# Fitting a helical minibinder to an archaeal lipoate–protein ligase

How can a helix cover an oily surface that is interrupted by charges and exposed backbone? That was the problem posed by this site on lipoate–protein ligase from a Thorarchaeota archaeon. The target's hydrophobic L57, F60, F61 and I101 lay among its charged K38, R55, D59, E65 and E72. Burying nonpolar groups is generally favorable, but polar groups that lose their water need new partners.

Target sequence, possibly a single domain of the enzyme: MRSSRQPEALQRISTLQTNGTSQGDTMKKADYKVSGGKMIRVKLDVRKRRIETIRILGDFFLHPEETINEIERALLKAPIDRDSLVVRIEAAIRKNNAVLIGAQPDDIAIAILMADGSV

Starting binder, 94 residues: NEEEEFERLLYRFRTEPDESERLKELIKERLKEVAEERLAAIDDEDSEEYRRFQQRHNGINTLLDYLAEGSIPDEKREELYRRLVRRVRLLVAQ

Predicted complex (target, then binder):
């Protein structure tokens, strides 16, 4: 009874761009426990090998609190490369005169690489 | 009155180093109760409100750990105690 659909048949004429696979991807996630430190959790969406969206949460202390949003913003469109991520995170921290306790910028970069599957 | 109790506990935490580990654990226990109550009142666990509350609570616990452990340089301790008090006040007042 569930017969083939005419729109799907027409789609087969084209190279079948795998339109089903072009629909939104699930967010990538990682939980990274920093040795001697705190937990970092990352939710990540990557498009064309660059960060499209990112959310960072963790047990670390960060002041001012809004610095986390500035870090996330600085990471938009970043290539998935450890050094590039660290540079952007460090710059956001310095710009906000922020205090980060329980994690380092490199730890956050590692958590991002883990979420992406690069490590 | 919750705020006054926490302010008294934090003052003792700052001024009674022989008691700091015990007071840290007591403060954490009391904050967990408050946080569980406040987070249960936030309908959307995916909201920025929920996330910010979680992050504030997590950061307070970490700051308590580092201050009690003695890993914070003496010259920065007073400033971090002041930030700790303010963060606890904000969390409890919600």
């Amino acid at each position: 009874m569930r017969s083939s659909r005419q729109p799907e048949a027409l789609q087969r004429i084209s190279t079948l761009q795998t339109n089903g696979t072009s629909q939104g991807d699930t967010m990538k996630k990682a939980d990274y426990k920093v040795s001697g430190g705190k937990m970092i959790r990352v939710k990540l969406d990557v498009r064309k090998r660059r960060i499209e969206t990112i959310r960072i949460l963790g047990d670390f202390f960060l002041h001012p609190e809004e610095t986390i949003n500035e870090i996330e913003r600085a990471l938009l469109k970043a290539p998935i490369d450890r050094d590039s991520l660290v540079v952007r995170i460090e710059a956001a921290i310095r710009k906000n005169n922020a205090v980060l306790i329980g994690a380092q910028p490199d730890d956050i970069a590692i958590a991002i690489l883990m979420a992406d599957g690069s490590v | 009155n919750e705020e006054e109790e926490f302010e008294r506990l934090l003052y003792r935490f700052r001024t009674e180093p022989d008691e700091s580990e015990r007071l840290k654990e007591l403060i954490k226990e009391r904050l967990k109760e408050v946080a569980e109550e406040r987070l249960a009142a936030i309908d959307d666990e995916d909201s920025e409100e929920y996330r910010r509350f979680q992050q504030r609570h997590n950061g307070i616990n970490t700051l308590l750990d580092y201050l009690a452990e003695g890993s914070i340089p003496d010259e920065k301790r007073e400033e971090l105690y002041r930030r700790l008090v303010r963060r606890v006040r904000l969390l409890v007042a919600q």

All structures and binding outcomes here were computed, and none was measured. The binder faced the target mainly through helices 3 and 4. Each candidate was made from, and compared with, the parent sequence, meaning the best design up to that point. Mutations always refer to the binder.

## Helix 3 along the target's strands

The first candidate carried T62K, and predicted affinity decreased sharply. The binder's T62 had rested against the target's K38, F60 and I101 and hydrogen-bonded to the backbone of D59. With lysine, the complex could not be modelled reliably. A long, positive side chain probably suited neither the hydrophobic surface nor the nearby target K38.

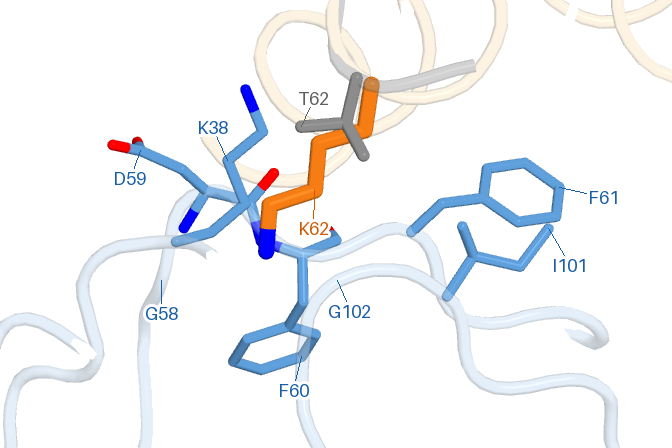
T62K, laid onto the parent's pose, near target K38, D59, F60 and I101, with the old side chain gray, the new one orange and target residues blue. These views use one predicted model apiece and draw its polar contacts as dashes; some don't hold up in repeat predictions, and the text doesn't count them.

G59H was computed to be strongly unfavorable. The binder's G59 had only grazed the target's D59, F60 and F61, and the histidine variant found no dependable binding arrangement. Sparse contact need not mean spare room: glycine, which lacks a side chain, may have been what let the helix lie so close.

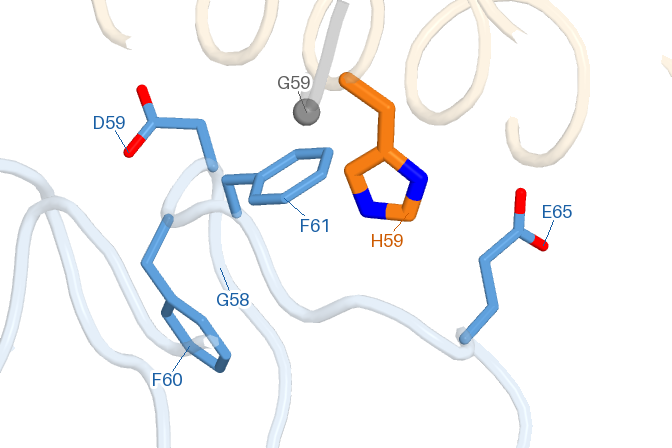
G59H beside target D59, F60 and F61.

With E48D and L63E together, predicted affinity was much lower. The binder's E48 had formed a salt bridge with target R55, and its L63 had leaned on target F61. The variant's placement was uncertain. Aspartate has a shorter reach than glutamate, and an acid is a poor partner for a phenyl ring, so either mutation could have contributed.

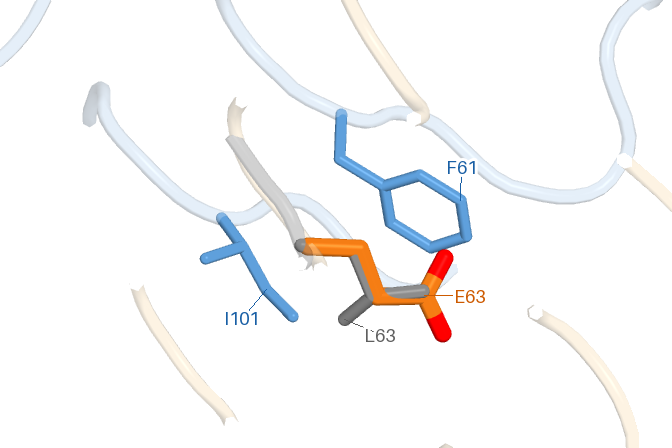
L63E, laid onto the parent's pose, with target F61 and I101.

Combining R51F, Q54N and G59R brought a large decrease in predicted affinity. The binder's R51 had hydrogen-bonded to the backbone of target I56 and paired with E72, despite sitting near the target's positive R55. Phenylalanine could make neither bond. The binder's Q54 had merely brushed target L57, while arginine, like histidine before it, added bulk at position 59. No trustworthy complex emerged, and the effects could not be separated.

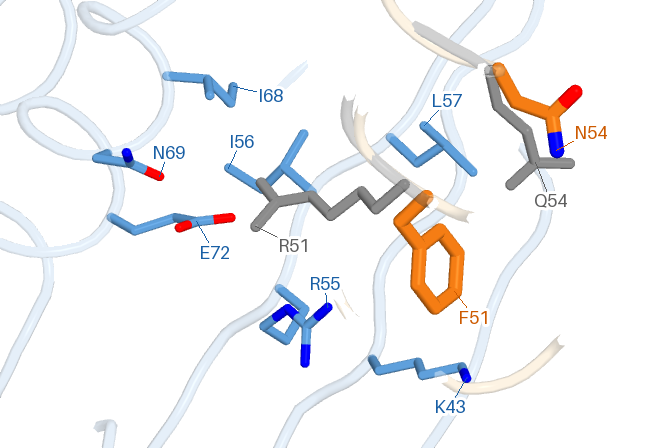
R51F and Q54N, laid onto the parent's pose, near target R55, I56, L57 and E72.

Predicted affinity also fell steeply for R52H, R56Y and T62S, again without a well-defined complex. The binder's R52 had been at the fringe of target E65 and N69, and its R56 had made a salt bridge with E65. Tyrosine removed that charge and introduced a rigid ring. Serine kept the hydroxyl of T62 but lacked its methyl group, which may have weakened hydrophobic contact.

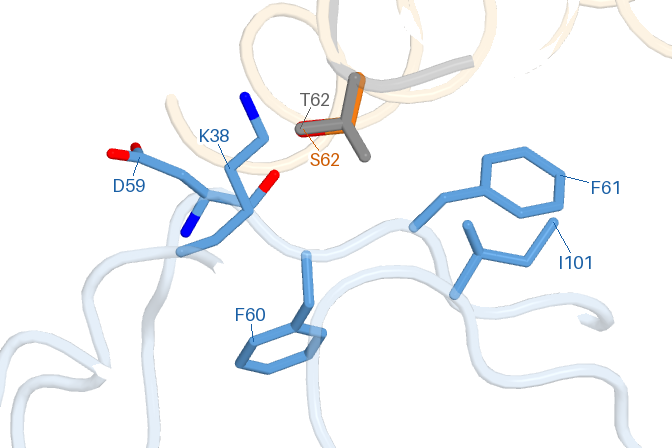
T62S, laid onto the parent's pose, among target K38, D59, F60, F61 and I101.

Q55Y on its own gave a much lower predicted affinity. The binder's Q55 had lain against target L57 and F60 while hydrogen-bonding to the backbone of G58 and F60. Tyrosine touched target F60, L62 and I68 but made neither hydrogen bond, and the binder's R51 picked up contact with L57. The ring's new contacts evidently did not compensate, perhaps because this spot suited a slimmer, polar side chain.

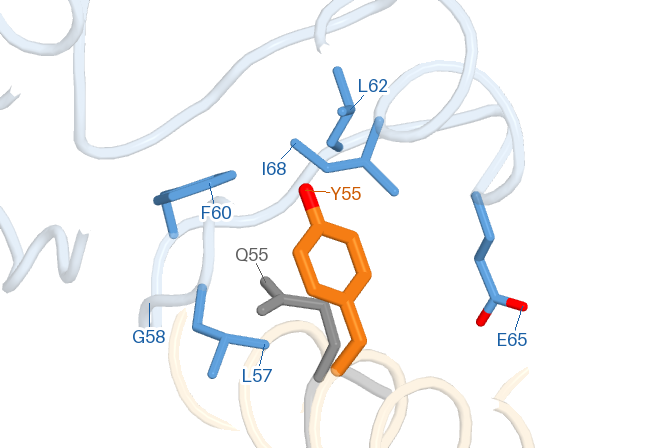
Q55Y with target L57, G58, F60, L62 and I68.

## The charged rim around R55, E65 and E72

The pair R51L and R52H was computed to be highly unfavorable. Leucine made no lasting contact in place of the arginine's bonds to target I56 and E72, and histidine only skimmed target R55. The binder moved, losing the hydrogen bond from its N58 to the target's G58 backbone and the contact between its Y66 and target G102. As with R51F, the result suggested that an arginine here helped to position the helix, although neither candidate isolated it.

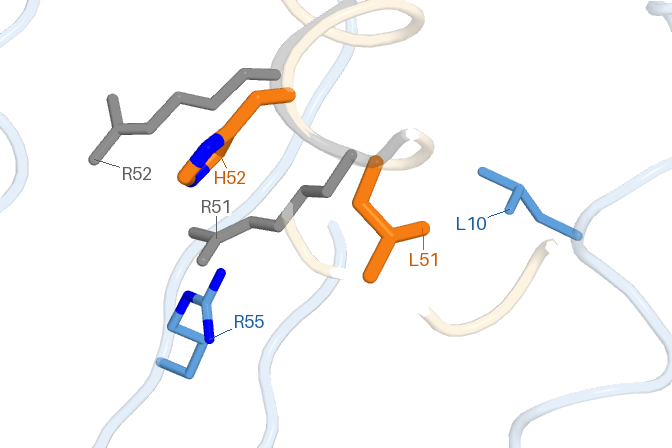
R51L and R52H, with the old binder laid onto the new pose, near target L10 and R55.

For E48Q with L80M, predicted affinity decreased. Neutral glutamine gave up the salt bridge to target R55 and hardly reached N69. On helix 4, L80 had sat against target I101, whereas methionine only brushed V99 and I101. The binder's T62 also lost contact with target F60. Both mutations thus loosened an existing interaction.

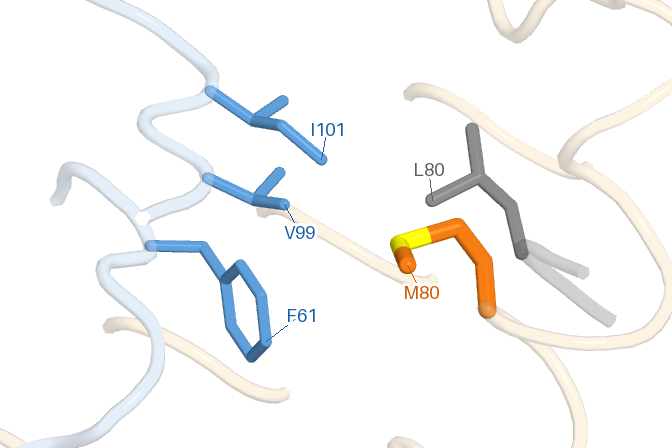
L80M near target F61, V99 and I101.

For D46E with R56Q, predicted affinity increased. The binder's D46 had scarcely touched target R55, and E46 had no consistent partner. Glutamine at 56 traded the salt bridge with target E65 for a glancing contact. As the binder settled differently, its R52 hydrogen-bonded to the target's I56 backbone and came near R55, while its R51 moved away from R55 and onto L57. The binder's Q55 lost its backbone hydrogen bonds.

These exchanges did not clearly explain the gain, but they showed that neither the R56 salt bridge nor the Q55 bonds were indispensable in the model. Both mutations entered the parent sequence.

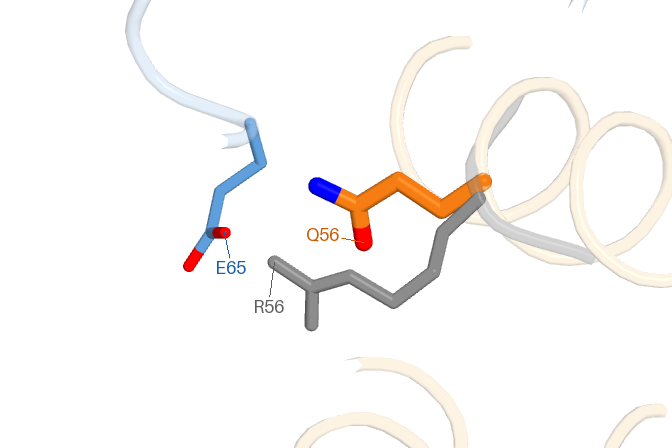
R56Q, with the old binder laid onto the new pose, beside target E65.

## Helix 4 and its neighbors over F61 and H63

The candidate with L80W, R83T and R87L had a far lower predicted affinity. In the new parent sequence, R83 had contacted target H63 and V99 and hydrogen-bonded to the H63 side chain and the backbone of H63 and N97. Threonine hardly reached H63. Tryptophan at 80 kept the contact with target V99 and added F61, and leucine at 87 touched F61 as arginine had. The binder shifted, restoring the backbone bonds of its Q55 but pulling its R52 from target I56 and L57. The large ring and two shortened side chains may together have spoiled the fit of helix 4.

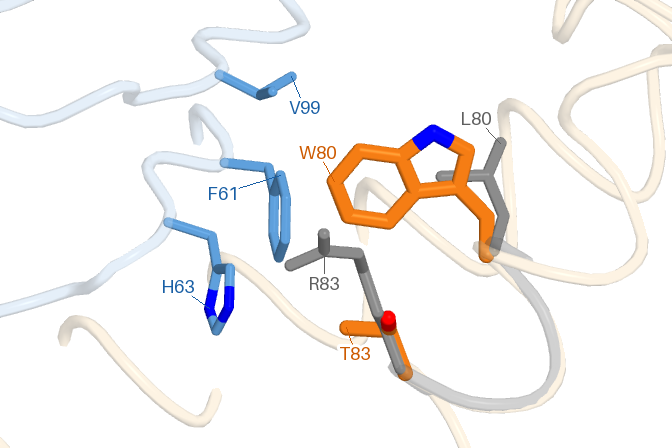
R83T and L80W, with the old binder laid onto the new pose, near target F61, H63 and V99.

R52V with L90F decreased predicted affinity greatly and left the binding arrangement unresolved. By then the binder's R52 lay against target L57 and I68, bonded to the I56 backbone and paired with E72. Valine had neither the length nor the charge for this role. Phenylalanine added bulk where the binder's L90 had met target E65, and may have shared responsibility.

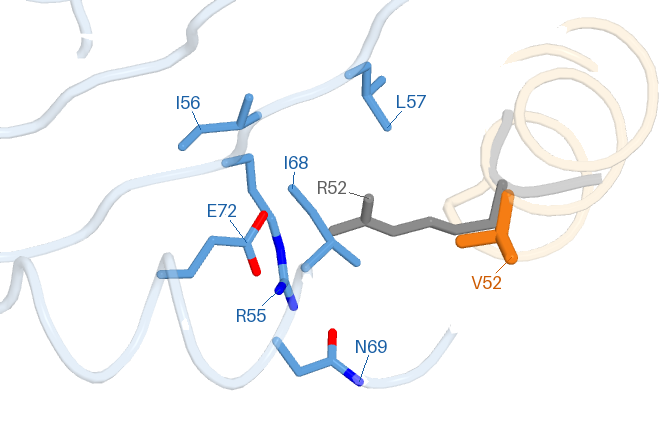
R52V, laid onto the parent's pose, near target I56, L57, I68 and E72.

Three conservative mutations, Q55N, S71T and R83K, were together computed to be very unfavorable. Asparagine shortened a side chain that had touched target L57, and lysine kept the charge of R83 without the guanidinium group that had bonded around target H63. The binder's S71 had no regular partner. With no reliable complex the cause stayed open, but chemical similarity had offered no protection.

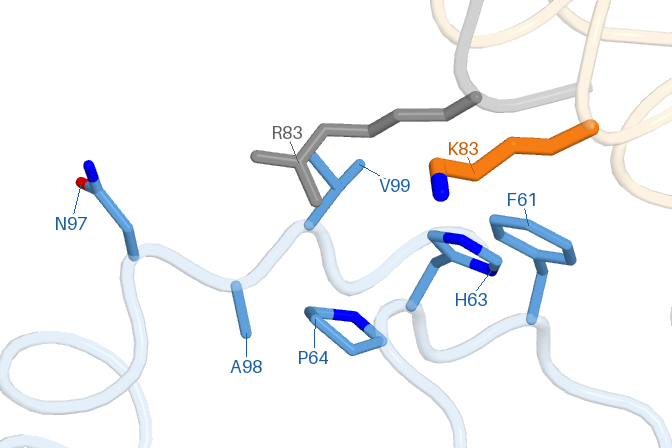
R83K with target F61, H63, N97 and V99.

Predicted affinity dropped heavily with L63Y, and the binder could not be placed with any certainty. Leucine at this helix 3 position had nestled against target F61. Tyrosine is larger and, like the glutamate tried earlier, has a polar tip, so the site probably favored a compact, nonpolar side chain.

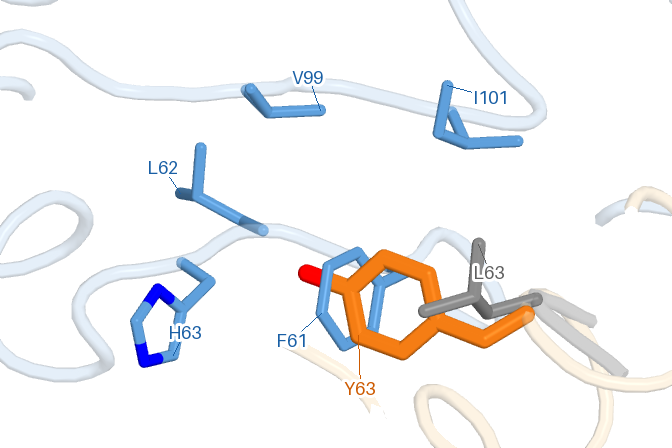
L63Y, laid onto the parent's pose, near target F61, H63 and I101.

## The loops and the flanks of the interface

S71A and P73R lowered predicted affinity by a wide margin. Neither loop position held a target contact before or after. Elsewhere, the binder's R52 left target I56 and L57, while its Q55, D65 and R87 gained polar bonds to target G58, K38 and H63, respectively. The contacts did not explain the loss; replacing proline may have loosened the loop between helices 3 and 4.

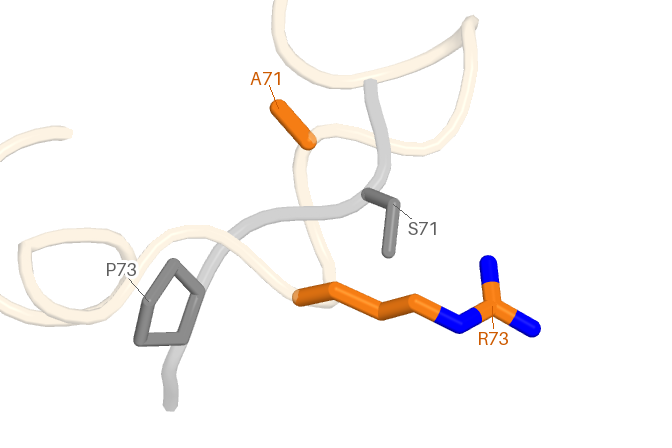
S71A and P73R, with the old binder laid onto the new pose and no target residue close enough to draw.

With Q54L, predicted affinity was higher. Neither glutamine nor leucine made persistent contact with the target in this comparison, although target I101 exchanged the binder's T62 for its L63 as a neighbor. That small change hardly accounted for the result. Leucine favors helices and may have steadied helix 3. Q54L was kept in the parent sequence.

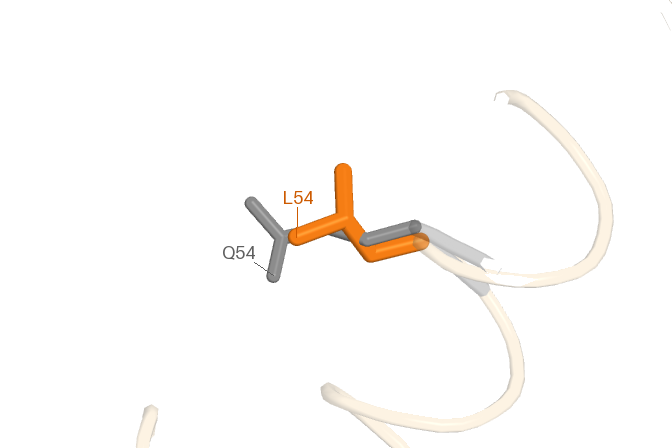
Q54L, with no target residue close enough to draw.

I72L was computed to be unfavorable. This loop position stayed clear of the target with either side chain. The binder's R52 turned from target I56 and L57 to hydrogen-bond with N69, and its T62 regained target I101. Any effect was presumably indirect, through the binder's own packing.

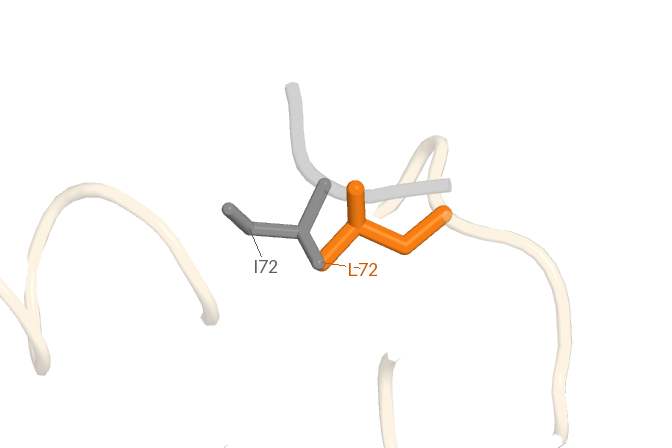
I72L, with the old binder laid onto the new pose and no target residue close enough to draw.

R30K, N58L and R83I together increased predicted affinity. Position 30, on helix 2, remained away from the target. The binder's N58 had touched and hydrogen-bonded to target D59, whereas leucine spread across L57, G58 and D59. Isoleucine at 83 gave up the arginine's hydrogen bonds and its contact with target V99 but stayed against F61 and H63. The binder repositioned: its E46 formed a salt bridge with target K43, and its R51 moved away from K43 and took over from R52 at the I56 backbone.

Nonpolar contact may have been worth more than the lost hydrogen bonds, though no single mutation could be credited. The result also warned against blaming earlier decreases solely on lost R83 or R52 bonds. All three mutations were carried forward.

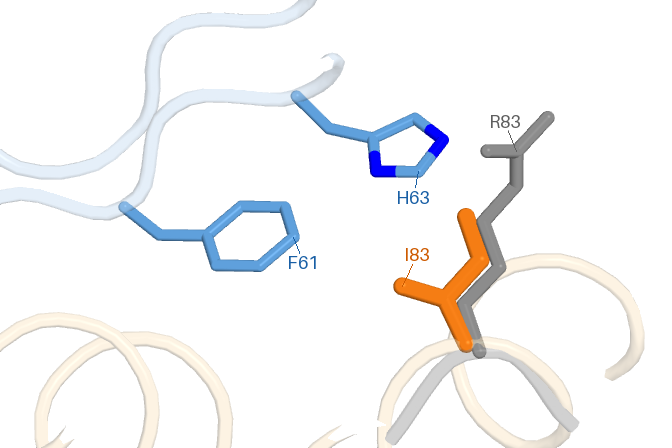
R83I, with the old binder laid onto the new pose, beside target F61 and H63.

## What the site asks of a binder

The best design combined R30K, D46E, Q54L, R56Q, N58L and R83I. Its predicted affinity was far higher than that of the starting binder, and its interface was modelled with confidence.

Best sequence: NEEEEFERLLYRFRTEPDESERLKELIKEKLKEVAEERLAAIDDEESEEYRRFLQQHLGINTLLDYLAEGSIPDEKREELYRILVRRVRLLVAQ

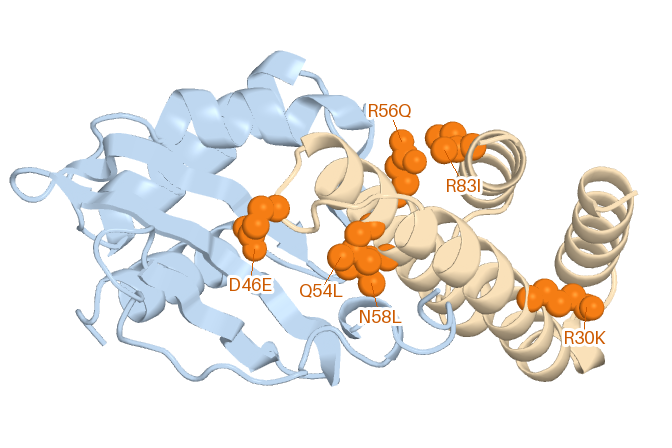
The whole final complex, with the target pale blue, the binder pale orange and side chains that differ from the start as orange spheres.

The predictions favored a closely fitted, largely nonpolar center. The binder's L54 and L58 covered target L57, its L63 and I83 met F61, and its Y66 and L80 met I101. Within this patch, they favored glycine at 59 and small polar side chains facing the target's backbone, with the binder's T62 bonding to D59 and its Q55 once again bonding to G58 and F60.

At the rim, the favored design matched the target's charges: binder E46 with K43, E48 with R55, D65 with K38, and R51 with E72 and the I56 backbone. A neutral Q56 sufficed to hydrogen-bond with target E65, while the binder's R87 bonded to target H63 and the L62 backbone.

The clearest things to avoid, according to the predictions, were rings at binder positions 55, 59 and 63 and a long positive side chain at 62. Evidence from combined mutations was less certain, but argued for keeping E48, R51 and R52. The predictions also favored leaving the binder's loop at 71–73 intact, even though it did not touch the target.